An arginine on a strand of the target, a bacterial STAS/SEC14 domain-containing protein, stood out in a site rich in aromatic side chains and glycines. It hydrogen-bonded to the backbone of the tail of the starting design, a helical minibinder of 69 residues. All structures and effects on binding described here were computed, not measured, and may be mistaken.

Target sequence: MVSLEVGKLLLTLRFLPPYADGDERDYLAALAGIGERTDPFMLLTLFGGGGRLSADGERAQALWFKATRKTLSERCLAIAIVRPDASRKMQETFQKLWPMPTKVFQDESEARDFLSSHAPAG

Starting binder: GAEELKERFRNALDSYRIVFGDEAANKMKDLAEEFEKANTEEEQKKVLEKIGKKHPLFMIFFSNAFTSS

The predicted pose of the binder on its target:
């Protein structure tokens, strides 16, 4: 199951069980939606760890990342990644990928607290 | 098997080159050749340990760390 929940400030991407054949298409569509943001946003990603991409899907993800990297660095205020295997090494590596505050968590509630600490006042 | 890991490595290197460009990918040339010459998963794991130290961002693509764990 893949979903993108679009709030005024917070985008929540889910790639969670049960997994299905349409998940790759829905995931790539969700990435496109994130890349089209024109207003500032924060990103919460919830991964179950079973999200599989074909070789074509991996290539499309890489092309999306290349095409949107500047836009994300300008518009995305913070990223929280929730995974069952979260570690400090993984967090250090992800922080090298993006310039904005980026953290990896096992616990969704901690991830939401992190993001709320980076929300603009008001 | 070892052949499946080679295909996965080639796909990951292609993604890495797309995102970070030819110069970054070419810095991996010697280690990529070492990985391709490895004939067992044990040898491949040793090469991946070297790659993880020198090119940690590549491992995000090889492990598919965004969506898989």
């Amino acid at each position: 199951m893949v979903s993108l929940e679009v709030g005024k400030l917070l985008l929540t991407l889910r790639f969670l069980p049960p997994y299905a054949d349409g998940d790759e298409r829905d995931y790539l569509a969700a990435l496109a939606g994130i890349g089209e943001r024109t207003d500032p946003f924060m990103l919460l990603t919830l991964f179950g760890g079973g999200g599989r991409l074909s070789a074509d899907g991996e290539r499309a993800q890489a092309l999306w990342f290349k095409a949107t990297r500047k836009t994300l660095s300008e518009r995305c205020l913070a990223i929280a990644i929730v995974r069952p295997d979260a570690s400090r090494k993984m967090q250090e590596t992800f922080q090298k990928l993006w310039p904005m505050p980026t953290k990896v968590f096992q616990d969704e509630s901690e991830a939401r607290d992190f993001l709320s600490s980076h929300a603009p006042a008001g | 098997g070892a052949e499946e890991l080679k295909e996965r490595f080639r796909n990951a290197l292609d993604s890495y080159r797309i995102v970070f460009g030819d110069e970054a990918a070419n810095k991996m040339k010697d280690l990529a050749e070492e990985f391709e010459k490895a004939n067992t998963e044990e040898e491949q794991k040793k090469v991946l340990e070297k790659i993880g130290k020198k090119h940690p961002l590549f491992m995000i693509f090889f492990s598919n760390a965004f969506t898989s764990s």

The starting binder served as the baseline, the design to beat. The first step made the mutation S63Q in its helix 4, where the serine had no lasting contact with the target. The design ranked about the same and was set aside. Glutamine found no steady partner either, which probably explains the indifference.

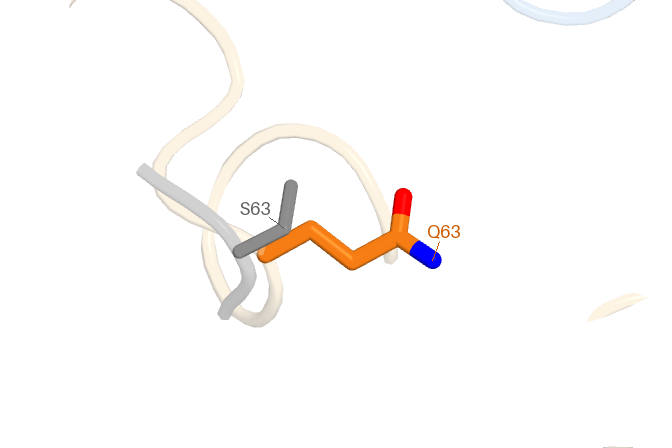
S63Q, with no target residue near enough to draw; close-ups show the old side chain in gray, the new in orange and target residues in blue. Dashes in these pictures mark polar contacts in a single prediction; some don't hold up in repeat predictions, and the text doesn't count them.

I60T, in the same helix, replaced an isoleucine that lay against target T93 and F94. The result was a poorer predicted binder. Threonine hydrogen-bonded to T93 but lost F94, suggesting that a polar bond could not make up for nonpolar contact with the ring.

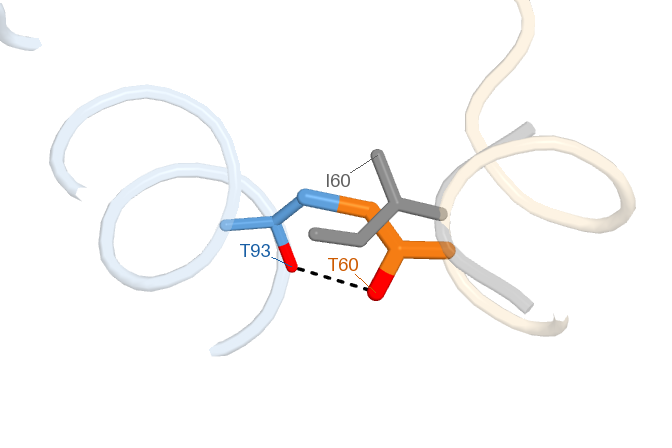
I60T beside target T93, with the old binder overlaid on the new pose.

I60H exchanged the same isoleucine, with its contacts to target T93 and F94, for histidine. It ranked far worse. Both contacts survived, but the tail lost hydrogen bonds to target G51 and R83. A polar ring probably suited this patch less well than an aliphatic chain.

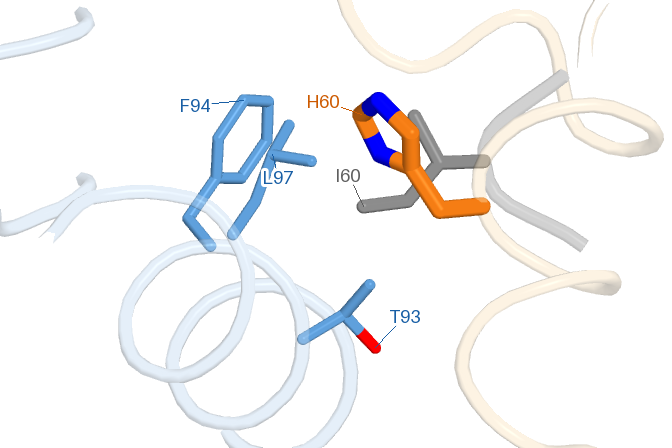
I60H among target T93, F94 and L97.

P56Q altered a helix 4 proline that only grazed target T93 and K96. Predicted binding was essentially unchanged, and the baseline stayed. Glutamine hydrogen-bonded to both residues, a gain perhaps offset by the tail's loss of bonds to target G51 and R83.

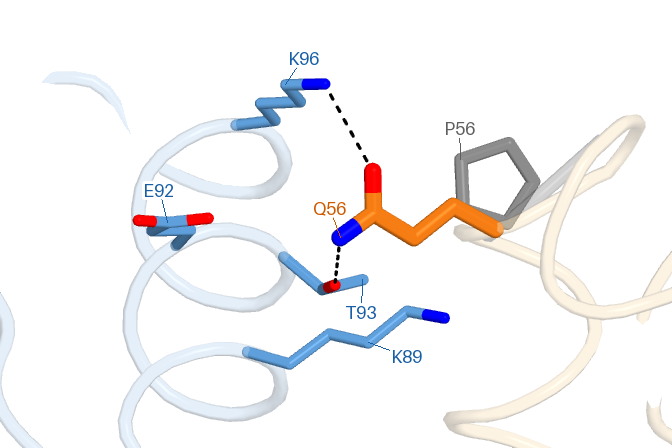
P56Q near target K89, E92, T93 and K96.

In helix 1, F20E put an acid in place of a phenylalanine resting on target L97. This design was predicted to bind more tightly and became the baseline. Glutamate formed a salt bridge with target R69, and pairing with that charge was apparently worth more than the hydrophobic contact given up.

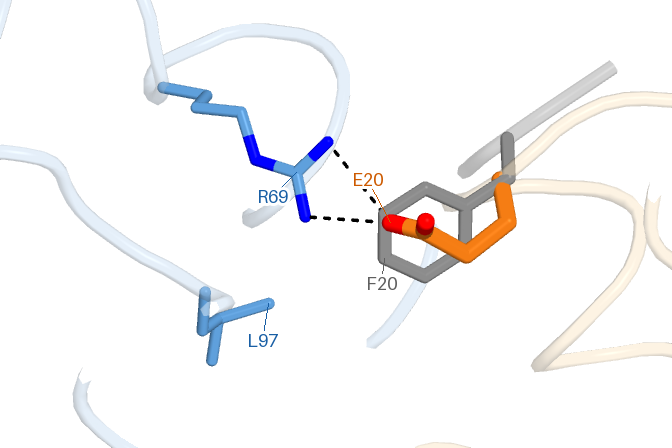
F20E with target R69 and L97.

F66L and T67V came together in the tail. Binder F66 had touched target Q61, F65, F94 and L97, while T67 had met target F15, Y27 and F47 and hydrogen-bonded to the G51 backbone. The pair ranked worse. Leucine touched target L97 and W98 and bonded through its backbone to Y27; valine lay against Y27, L53 and Q61. The loss of the ring, or of bonds to target G49 and G51, may have been responsible, but neither mutation was isolated.

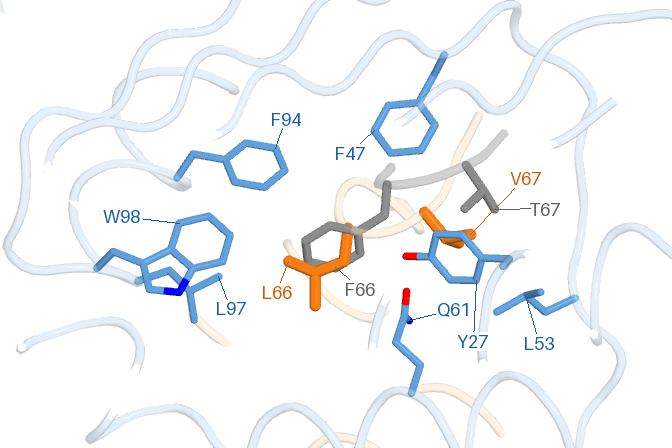
F66L and T67V among target Y27, F47, L53, Q61, F94, L97 and W98.

The next step combined I60L, at the contact with target T93 and F94, and A65W, where a tail alanine touched F94 and bonded through its backbone to target R83. A better predicted binder emerged, and both mutations were kept. Leucine preserved the isoleucine's contacts, while tryptophan retained the alanine's and added target M90 and T93. Broader coverage of that helix plausibly helped, although this step alone could not divide the credit.

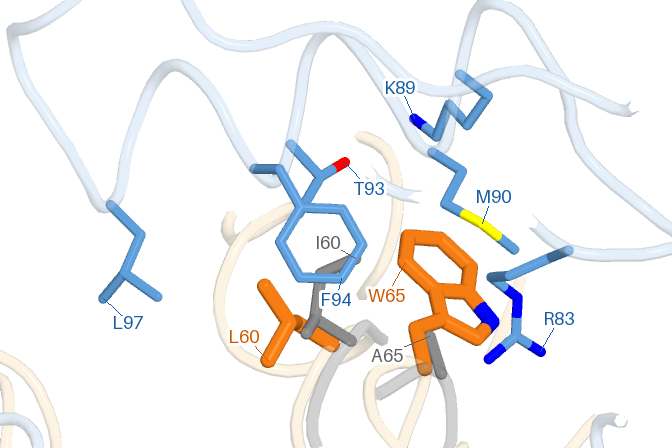
I60L and A65W with target R83, M90, T93 and F94.

W65I then replaced the tryptophan spanning target M90, T93 and F94. The variant was predicted to bind more weakly. Isoleucine kept F94 and the backbone bond to target R83 and reached target F65, but abandoned M90 and T93. This supported a contribution from the broad indole ring itself.

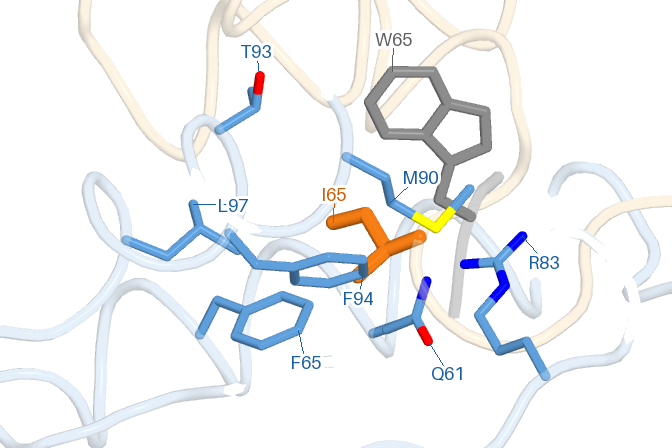
W65I among target F65, R83, M90, T93 and F94.

T67S removed a methyl group from the threonine that touched target F15, Y27 and G51 and hydrogen-bonded to the G51 backbone. It ranked better and was carried forward. Serine sat against target L53, its backbone bonded to R83, and neighbouring binder F66 gained contact with target T45 and backbone bonds to Y27 and Q61. The smaller residue seemingly let the tail settle differently, at the price of some earlier bonds.

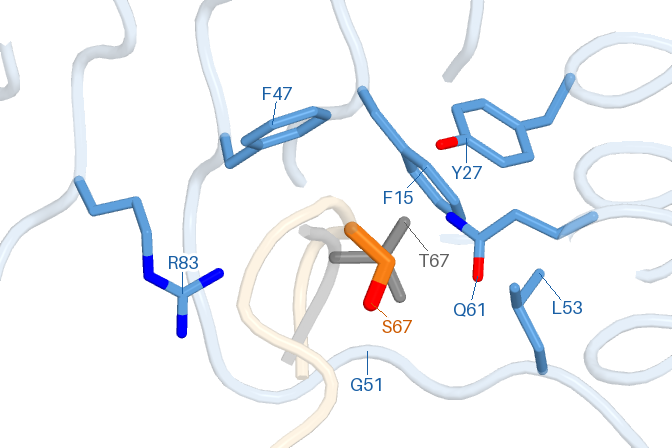
T67S with target F15, Y27, G51, L53 and R83.

S15L and P56K changed a helix 1 serine that skimmed target E58 and A62 and the proline that now rested on target K96. Together they made a far poorer predicted binder. Leucine contacted target E58, R59 and A62, and lysine stayed against K96, but binder I18, F61 and W65 each lost some contact. Crowding at position 15 or repulsion between the lysines could have been the cause.

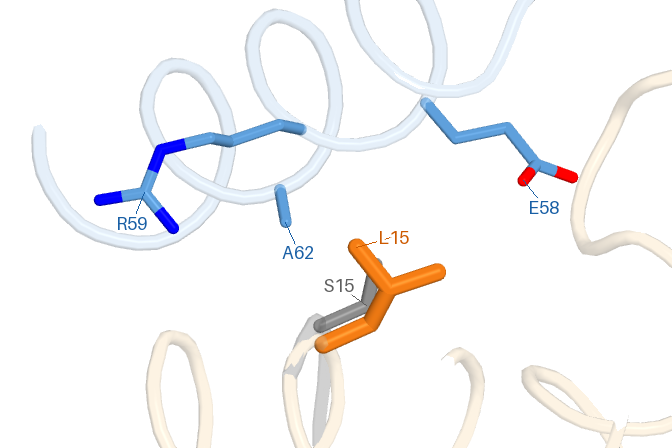
S15L beside target E58, R59 and A62.

E20K reversed the charge of the glutamate paired with target R69. Predicted binding became far weaker. Lysine found no steady partner, and binder L57 left target L97. Together with F20E, this pointed to a preference for negative charge opposite the arginine.

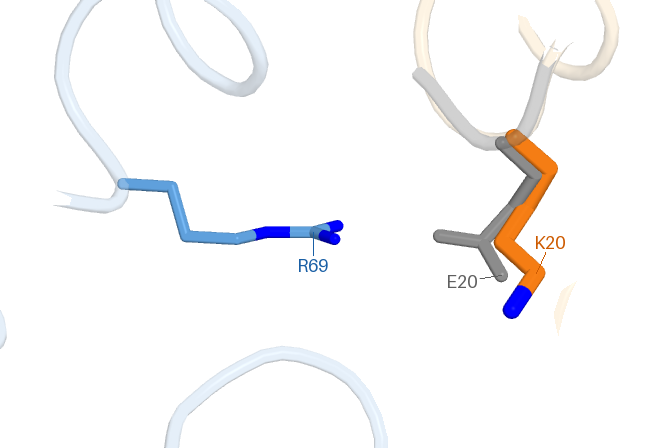
E20K with target R69.

V19W enlarged a helix 1 valine nestled against target A62 and F65. The design ranked far worse. It could not be placed reliably on the target, so no new contacts could be read; the indole may simply have been too large.

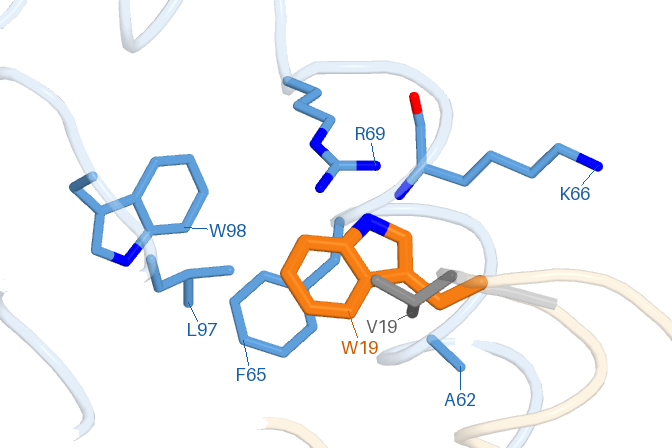
V19W among target A62, F65, K66, R69, L97 and W98.

S15T added a methyl group to the serine at the fringe of target E58 and A62. It gave a poorer predicted binder. Threonine made fuller contact with both, yet the tail rearranged, and binder F66 lost its backbone bonds to target Y27 and Q61. As perhaps with leucine, extra bulk here may have disturbed the fit elsewhere.

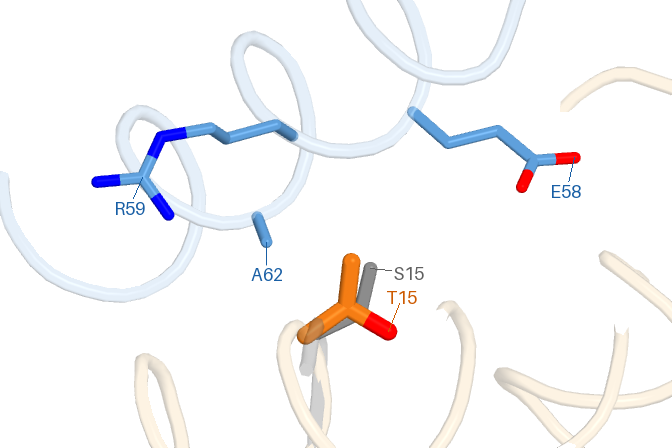
S15T beside target E58, R59 and A62.

G52N and S68T were made together. The helix 3 glycine had scarcely reached target K89, whereas the tail serine had touched target F15 and Y19 and hydrogen-bonded to the backbone of F15, G48, G50 and G51. The pair was predicted to bind far more weakly. Asparagine remained peripheral, while threonine traded that whole network for contact with target D85. S68T was thus the likelier cause, though it was not tested alone.

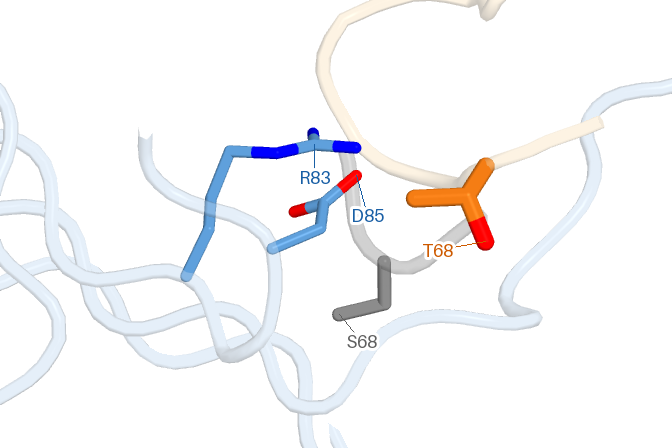
S68T near target R83 and D85, with the old binder overlaid on the new pose.

S67M lengthened the serine that lay against target L53 and bonded through its backbone to R83. This ranked far worse. Methionine touched only target G51, and binder V19 and F61 both lost target F65. A long side chain probably did not fit the arrangement that serine allowed.

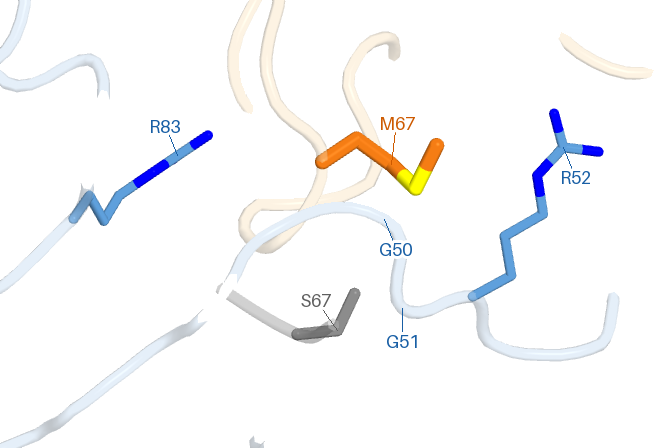
S67M near target G50, G51, R52 and R83, with the old binder overlaid on the new pose.

F66Y added a hydroxyl to a ring by now surrounded by target T45, F47, W64, F65, I81, F94 and W98. The variant was a poorer predicted binder. The pose shifted, and tyrosine lay instead against target F15, Y27, F47, G51, R52 and L53. The largely nonpolar pocket presumably lacked room or a partner for the hydroxyl.

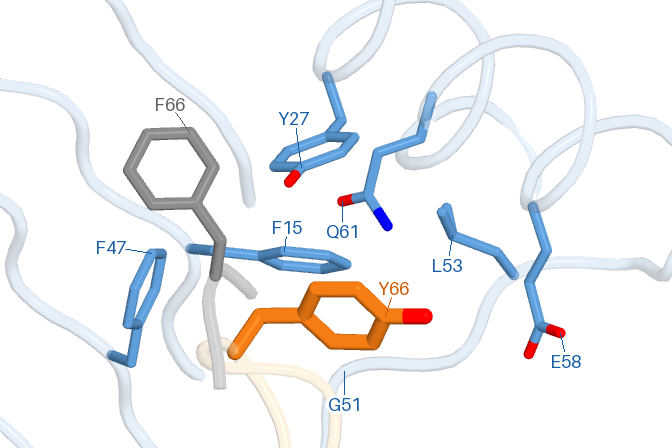
F66Y with target F15, Y27, F47, G51 and L53, with the old binder overlaid on the new pose.

N11K introduced a positive charge in helix 1, where asparagine had brushed target A55 and E58. It ranked far worse. Lysine hardly reached E58 and formed no salt bridge, while binder W65 moved off target M90 and T93. The local contacts did not explain so large an effect.

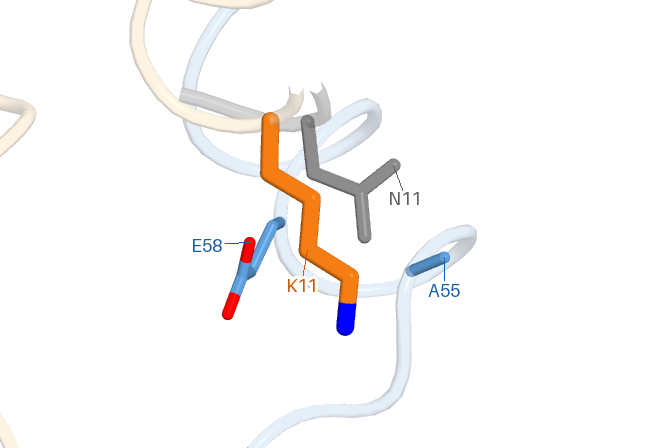
N11K near target A55 and E58.

N64L and F66K replaced a tail asparagine in faint contact with target L53, E58, Q61 and R83, and the phenylalanine in the aromatic pocket. The design was predicted to bind far more weakly. In a shifted pose, the leucine's backbone bonded to target R83 and the lysine held no steady contact. Burying a charge is costly, so the vacated pocket was the likely reason, although a share for N64L could not be excluded.

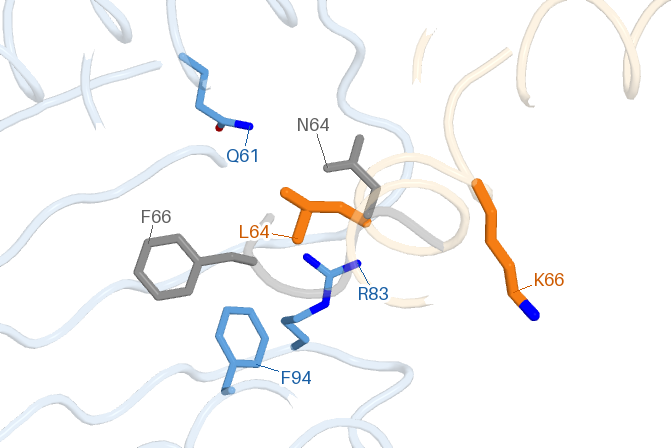
N64L and F66K near target Q61, R83 and F94, with the old binder overlaid on the new pose.

The best design overall carried F20E, I60L, A65W and T67S. It ranked far better than the starting binder, and its interface was predicted with confidence.

Final binder: GAEELKERFRNALDSYRIVEGDEAANKMKDLAEEFEKANTEEEQKKVLEKIGKKHPLFMLFFSNWFSSS

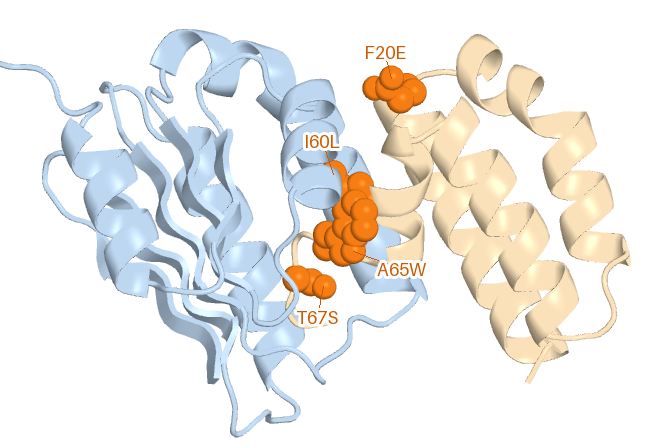
The whole final complex, with the target in pale blue, the binder in pale orange and side chains that differ from the start as orange spheres.

Against this target, the predictions favored a tail that combined large aromatic residues with small polar ones. Binder F66 filled the pocket around target F47, W64 and W98, and binder W65 covered target M90, T93 and F94. Serines at binder positions 67 and 68 accompanied hydrogen bonds to target R83 and the glycine-rich loop. On the binder's helices, the preferences were an aliphatic residue at 60 against target F94, an acid at 20 facing target R69, and compact residues at 15 and 19 near target A62. The predictions disfavored polar residues at 60, a hydroxyl or charge at 66, lysine at 11 or 20, and added bulk at 15, 19, 67 and probably 68.